Reading a minibinder interface on elongation factor P hydroxylase

A tryptophan sits in a loop of elongation factor P hydroxylase from Cellvibrionales, beside a helix bearing leucine, phenylalanine and several glutamines. Against this site lies a three-helix minibinder of 69 residues. Every structure here is a model, and every effect on binding comes from computation, not experiment.

The target sequence, possibly one domain of the protein, is MALIIGLFDQLFRERLNTRLLGGAEEPIYIPAGLTTAGAGLSSVEPYHRLYFRHDYLSSALHESAHWCIAGAQRRAQLDFGYWYSPDGRSTEQQQLFEQAEIRPQALEWMFSVACGQRFRVSADNLDSGQGASRDFVQAIVGQAQSWCTGDSLPPRGRLFIEALGNQFDCPEPLSQDHYQLEAVA

The starting binder is QSASSEDEDYDDFLWIVMKVLREFVEAGQTDFTQEEFEAAFRARLEREGITNQEEYIRRLRALFRKIRQ

Structure prediction before any mutation:
């Protein structure tokens, strides 16, 4: 955990004024100069804060993936990264959620491979017991594979993949061999 | 960089979709029509100061067509 936070801060603290932080009850992004009424989050800081849930490594990688994809407009706004629906999410609600999560979860998978962490597709589907749809999982695989072959891998994501792979001795984290349906199915 | 910029625009569009979806969920509205969602989405675009609203609406309609197939 401390190594992963340290790598994120080494890459992004000075150039993008952004720090990765644990200990939040729920994930949140707080731009520099802003605050919120969350527990322990009321301070105003001169830097952007990307909070992940408690000390969970999967939350840190998930929020880092969303941040690496987020455009400048999104990074200027207070953003609750964690979103969850009570029981009874409709088919359309689930499908919209899945469309929005394909690229972030593909990137989270690549971070996970680079640091030797097991990746699991998150459908946030508490009562169905079904987990993520087959189409969603296949789209995530396709996205990760596409990024391995020189497609438009998000630049901040590439930097973090390379730093993680270097630190954790992952040979060739951009090899398609890692990103197979069998590895996440 | 320009390919990355186009991907960022579409990811930001999806982010706004998710914010509108969250508004329906927080209001306890588990059922909505596409017309109701479009109306809320337009209201959100105005609050965010987004000027290219027709492109965003076109993407939203295409997204609904895709998930209904």
């Amino acid at each position: 955990m401390a190594l992963i936070i340290g790598l994120f801060d080494q890459l992004f603290r000075e150039r993008l004024n952004t720090r990765l932080l644990g200990g939040a009850e729920e994930p949140i992004y707080i731009p520099a100069g802003l605050t919120t009424a969350g527990a322990g989050l009321s301070s105003v800081e001169p830097y952007h804060r990307l909070y992940f849930r408690h000390d969970y490594l999967s939350s840190a990688l998930h929020e880092s993936a969303h941040w690496c994809i987020a455009g400048a407009q999104r990074r200027a706004q207070l953003d609750f990264g964690y979103w969850y629906s009570p029981d009874g999410r409709s088919t359309e609600q689930q499908q919209l959620f899945e469309q929005a999560e394909i690229r972030p979860q593909a990137l989270e998978w690549m971070f996970s491979v680079a640091c030797g962490q097991r990746f699991r597709v998150s459908a946030d589907n508490l009562d169905s017991g079904q987990g993520a749809s087959r189409d969603f999982v296949q789209a995530i695989v396709g996205q990760a594979q596409s990024w391995c072959t020189g497609d438009s891998l998000p630049p901040r994501g590439r930097l973090f993949i390379e730093a993680l792979g270097n630190q954790f001795d992952c040979p060739e984290p951009l090899s398609q061999d890692h990103y197979q349906l069998e590895a996440v199915a | 960089q320009s390919a990355s910029s186009e991907d960022e625009d579409y990811d930001d569009f999806l982010w706004i979709v998710m914010k509108v979806l969250r508004e329906f969920v927080e209001a306890g509205q588990t059922d909505f029509t596409q017309e109701e969602f479009e109306a809320a989405f337009r209201a959100r675009l105005e609050r965010e100061g987004i000027t290219n609203q027709e492109e965003y609406i076109r993407r939203l309609r295409a997204l609904f067509r895709k998930i209904r197939q």

Each mutant is built from and compared with the parent sequence, meaning the best binder so far.

Q: Does T30V/E48V reduce the binder's predicted affinity for the target?

A: No, it raises it. In a binder loop, T30 only grazes the target, whereas V30 makes a backbone hydrogen bond to the target's Q93. On helix 2, position 48 trades a hydrogen bond to the target's Q77 for packing against it, and binder K19 gains a salt bridge to target D79. Neither substitution can be credited alone, and both enter the parent sequence.

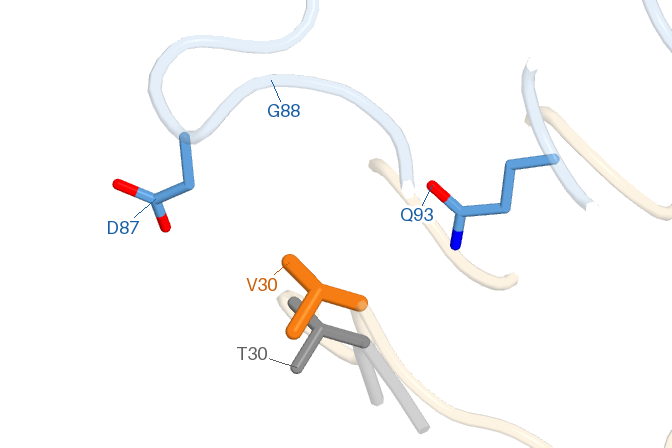
T30V near target D87, G88 and Q93, with the old side chain gray, the new one orange and target residues blue. Throughout, dashed lines are the polar contacts of just the one model drawn; some don't hold up in repeat predictions, and the text doesn't count them.

Q: What is the expected binding outcome of E26R/L63F?

A: Probably much diminished binding. On helix 1, E26 rests against the target's W83, while R26 finds no lasting partner. On helix 3, F63 touches the target's L96 and Q99 just as leucine does. The charge reversal or the bulkier ring could be responsible, and both are dropped.

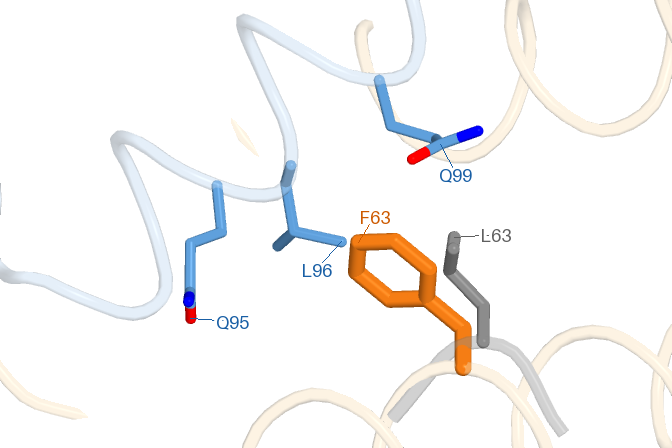
L63F beside target Q95, L96 and Q99.

Q: Is D7Y likely to strengthen binding?

A: No, it probably weakens it. Early in helix 1, D7 hardly reaches the target, while tyrosine lies against the target's I69, P154 and P155. But binder D11 loses its packing and salt bridge with target R103, pairing with target R74 instead. The new ring may cost more by disturbing its neighbors than it earns.

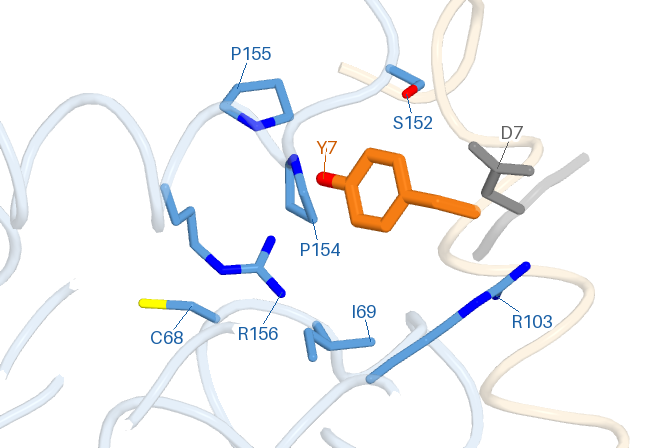
D7Y among target residues including I69, R103, P154 and P155.

Q: Is the E8M mutant predicted to bind worse than the parent sequence?

A: Yes, worse. On helix 1, E8 touches the target's G71 and forms salt bridges with its R75 and R156. Uncharged methionine keeps none of these contacts. It may be a poor match for this basic patch, though that need not make glutamate essential.

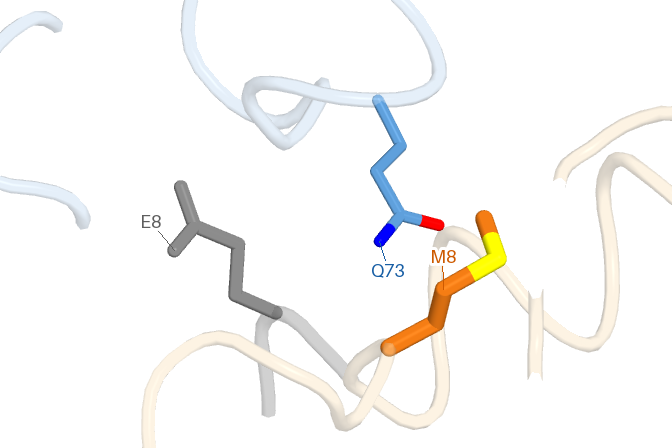
E8M near target Q73, with the old binder laid onto the new pose.

Q: Does R68M lower the modelled affinity?

A: Yes, it lowers it. At the end of helix 3, R68 forms a salt bridge with the target's E92, whereas methionine makes no persistent contact. Binder V48 also leaves target Q77. A positive charge appears useful opposite this glutamate, and the arginine stays.

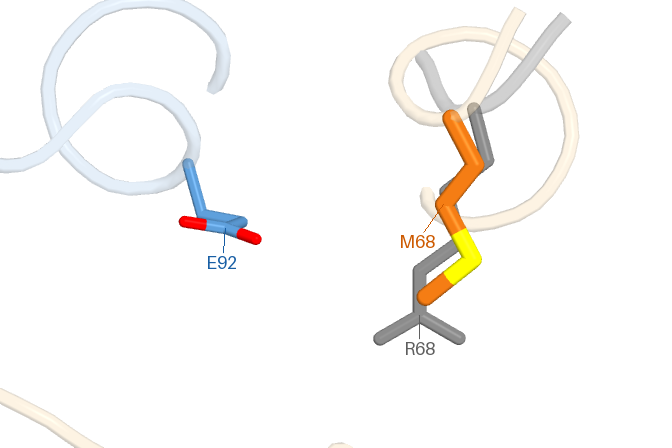
R68M and target E92.

Q: What should we expect from W15F/V25I, both on helix 1?

A: Probably diminished binding. W15 lies against the target's R74, Q77 and D79 and hydrogen-bonds to D79. Phenylalanine, lacking the indole NH, loses that bond and the Q77 contact. I25 meets the target's W83 and S85 as valine does. Suspicion falls on position 15, but this pair cannot settle it.

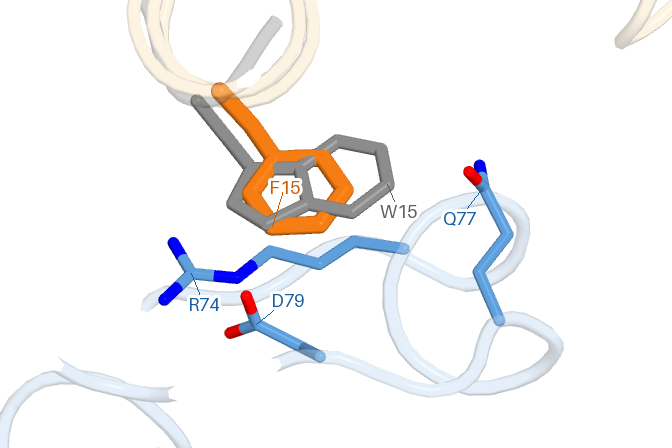
W15F beside target R74, Q77 and D79.

Q: Is E26N/L63P likely to improve binding?

A: No, it probably weakens it greatly. In the parent sequence, E26 touches the target's W83, and L63 its L96 and Q99. The mutant cannot be placed reliably, so there are no new contacts to read. Proline lacks a backbone NH and may disrupt helix 3, although the asparagine's share is unknown.

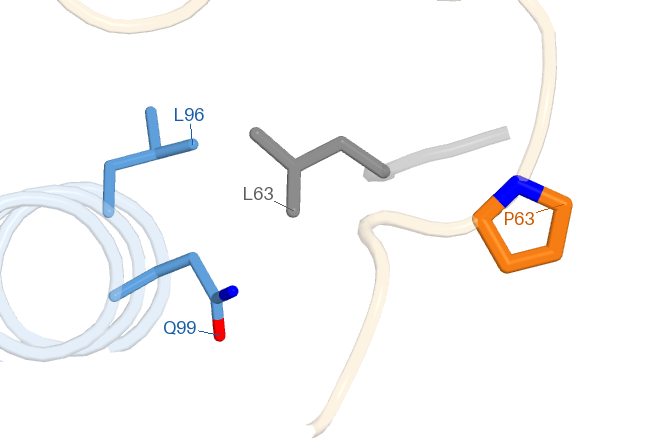
L63P with target L96 and Q99.

Q: Does V48M/F64N fall below the parent sequence in predicted binding?

A: Yes, it is worse. V48 sits against the target's Q77, while the longer methionine only brushes its Q73 and Q77. On helix 3, F64 lightly touches the target's E92 and L96, and asparagine retains only the faint E92 contact. Binder F37 also loses target L96. Looser hydrophobic packing is plausible, from either substitution.

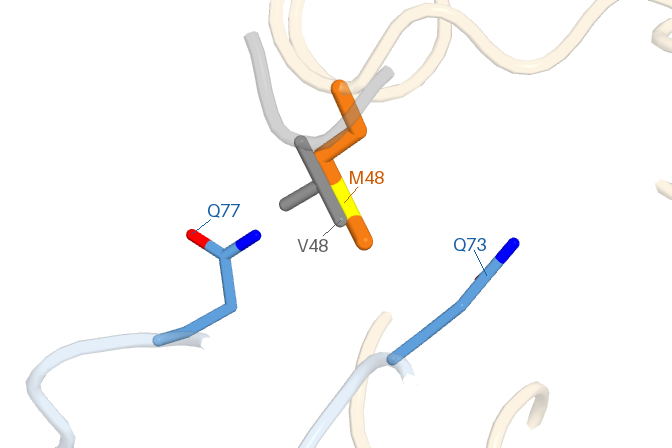
V48M near target Q73 and Q77.

Q: Does F32A reduce the computed affinity?

A: No, it raises it. From a binder loop, F32 presses against the target's Q93 and L96, and alanine gives up both contacts. Meanwhile binder M18 gains target W83 and E101, and binder V25 shifts from target S85 to R89. Removing the ring may let helix 1 settle more closely. F32A joins the parent sequence.

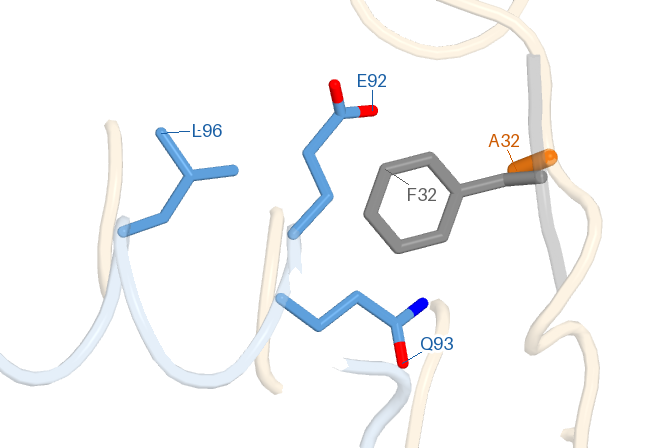
F32A near target E92, Q93 and L96.

Q: What is the expected outcome of I67R/R68A, at the end of helix 3?

A: Probably much diminished binding. I67 contacts the target's E92, Q95 and L96, with a backbone hydrogen bond to Q95. R67 keeps those neighbors but bonds instead to the backbone of E92. A68 loses the salt bridge to that glutamate, and binder F64 loses target E92 and L96. Moving the arginine one place evidently does not replace the original arrangement.

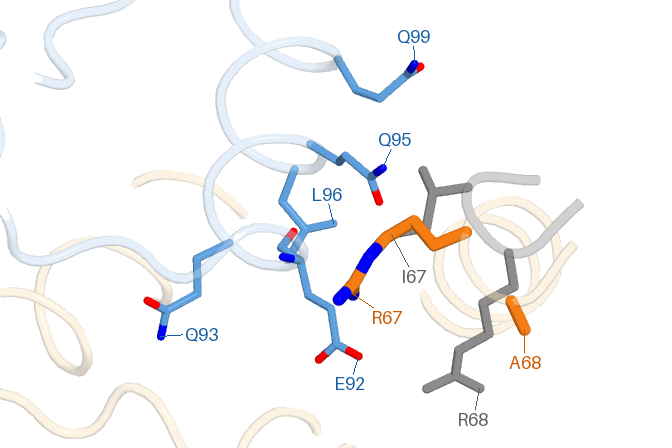
I67R and R68A facing target E92, Q95 and L96.

Q: Is L14E/W15F likely to strengthen binding?

A: No, it probably weakens it. On helix 1, E14 keeps leucine's contact with the target's A100 and adds a salt bridge to its R103. F15, however, loses target D79 entirely, and binder E8 and D11 shed contacts. The added charge pair seems not to offset these losses, though L14E alone remains untested.

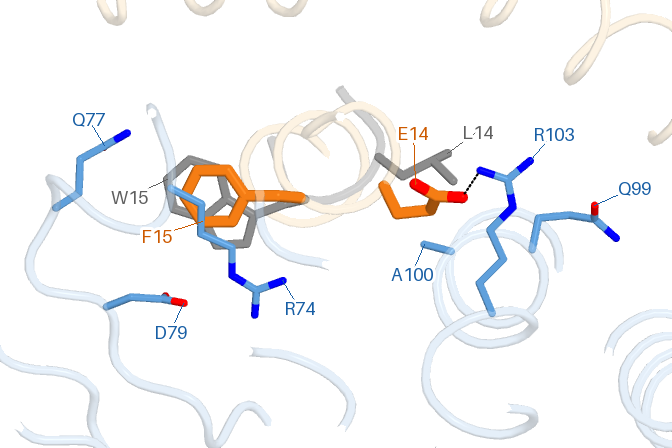
L14E and W15F with target R74, Q77, D79, A100 and R103.

Q: Is the V25I/Q29K mutant predicted to be a worse binder than the parent sequence?

A: No, they are comparable. I25 keeps valine's contacts with the target's W83 and R89 and adds its Q93. In the following loop, K29 makes the same backbone hydrogen bond to target Q93 as glutamine, which is unsurprising for a main-chain interaction. The parent sequence stands.

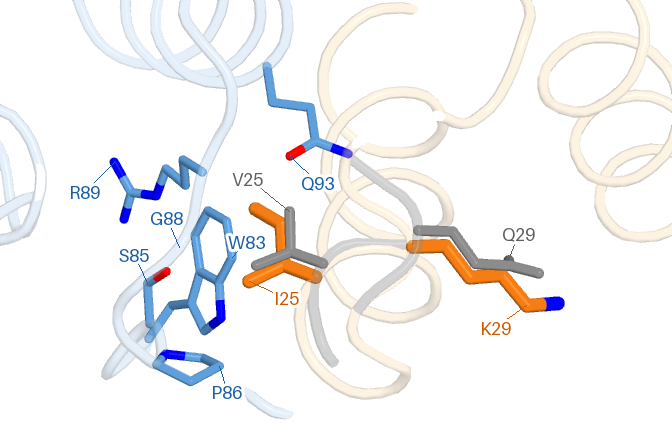
V25I and Q29K near target W83, R89 and Q93.

Q: Does W15F alone reduce the predicted affinity?

A: Yes, it reduces it. Phenylalanine still touches the target's R74 and D79 but loses its Q77 and the hydrogen bond to D79. Binder M18 and K19 also lose contacts, with target W83 and the F80 backbone respectively. All three F15 mutants lack the D79 hydrogen bond, suggesting that tryptophan's donor matters, perhaps along with its size.

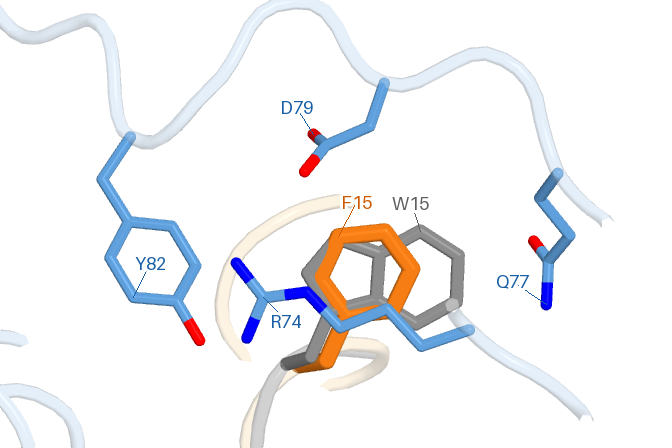
W15F with target R74, Q77, D79 and Y82.

Q: What is the expected binding outcome of E8P?

A: Probably unchanged binding. Proline surrenders glutamate's contact with the target's G71 and salt bridge to its R156, while binder D12 gains a hydrogen bond to the backbone of target R74. Proline is often tolerated near a helix's start. The salt bridge thus seems dispensable here, and its loss does not fully explain E8M, tried on an earlier parent sequence. E8 is retained.

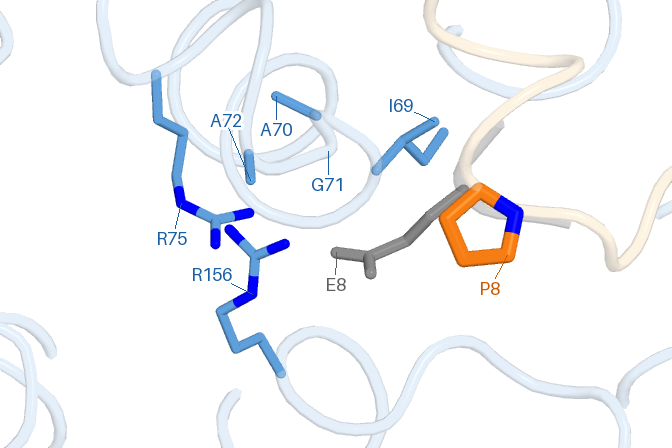
E8P near target G71, R75 and R156.

Q: Is F24Y likely to tighten binding?

A: No, it probably weakens it. Either ring at this helix 1 position only skims the target's Q93, and binder M18 loses target E101. These contacts do little to explain the decline, and the phenylalanine stays.

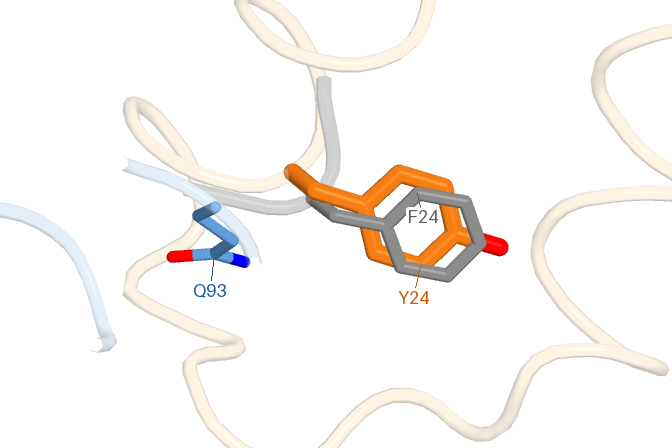
F24Y near target Q93.

Q: Is V25I alone predicted to bind worse than the parent sequence?

A: No, they are comparable. Valine touches the target's W83 and R89, but isoleucine keeps only R89. Binder M18 and R22 also leave target W83, while binder V30 gains target G88. The extra carbon seems to rearrange contacts without net benefit, and it is not adopted.

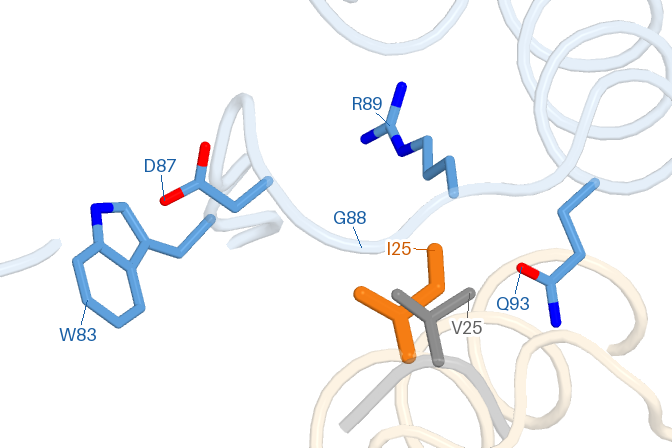
V25I near target W83, G88 and R89.

The best design carries T30V/F32A/E48V. It has a confidently modelled interface and is predicted to bind far better than the starting binder.

Its sequence is QSASSEDEDYDDFLWIVMKVLREFVEAGQVDATQEEFEAAFRARLERVGITNQEEYIRRLRALFRKIRQ

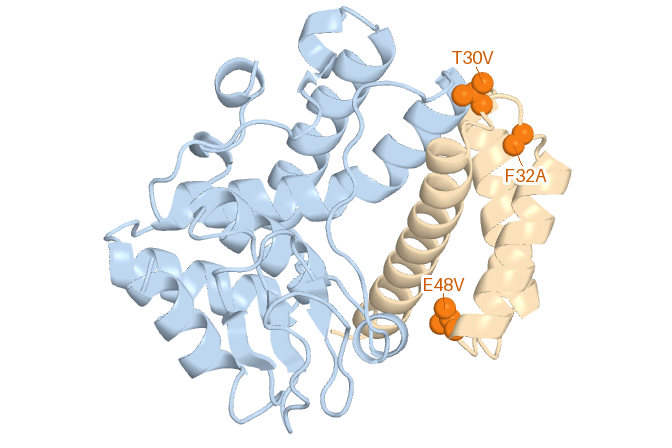
The final complex, with the target pale blue, the binder pale orange and side chains that differ from the start as orange spheres.

What does this target want? On binder helix 1, the predictions favor tryptophan at 15, hydrogen-bonding to target D79 with K19 alongside. Binder L14, M18, L21 and V25 lay nonpolar side chains across the target's W83, L96, F97 and A100, although position 25 tolerates isoleucine. Binder D11 pairs with target R103, while the charge at position 8 appears negotiable.

On helix 3, the favored design keeps hydrophobic L63, F64 and I67 against target L96, and arginine at 68 opposite target E92. The models also prefer small alanine at 32 and, as a pair, valines at 30 and 48. They disfavor tyrosine at 7 or 24, methionine at 8 or 68, phenylalanine at 15, and the paired substitutions tried at 26 and 63, 48 and 64, and 67 and 68. An added contact can accompany weaker predicted binding, so judge each substitution by what happens across the whole interface.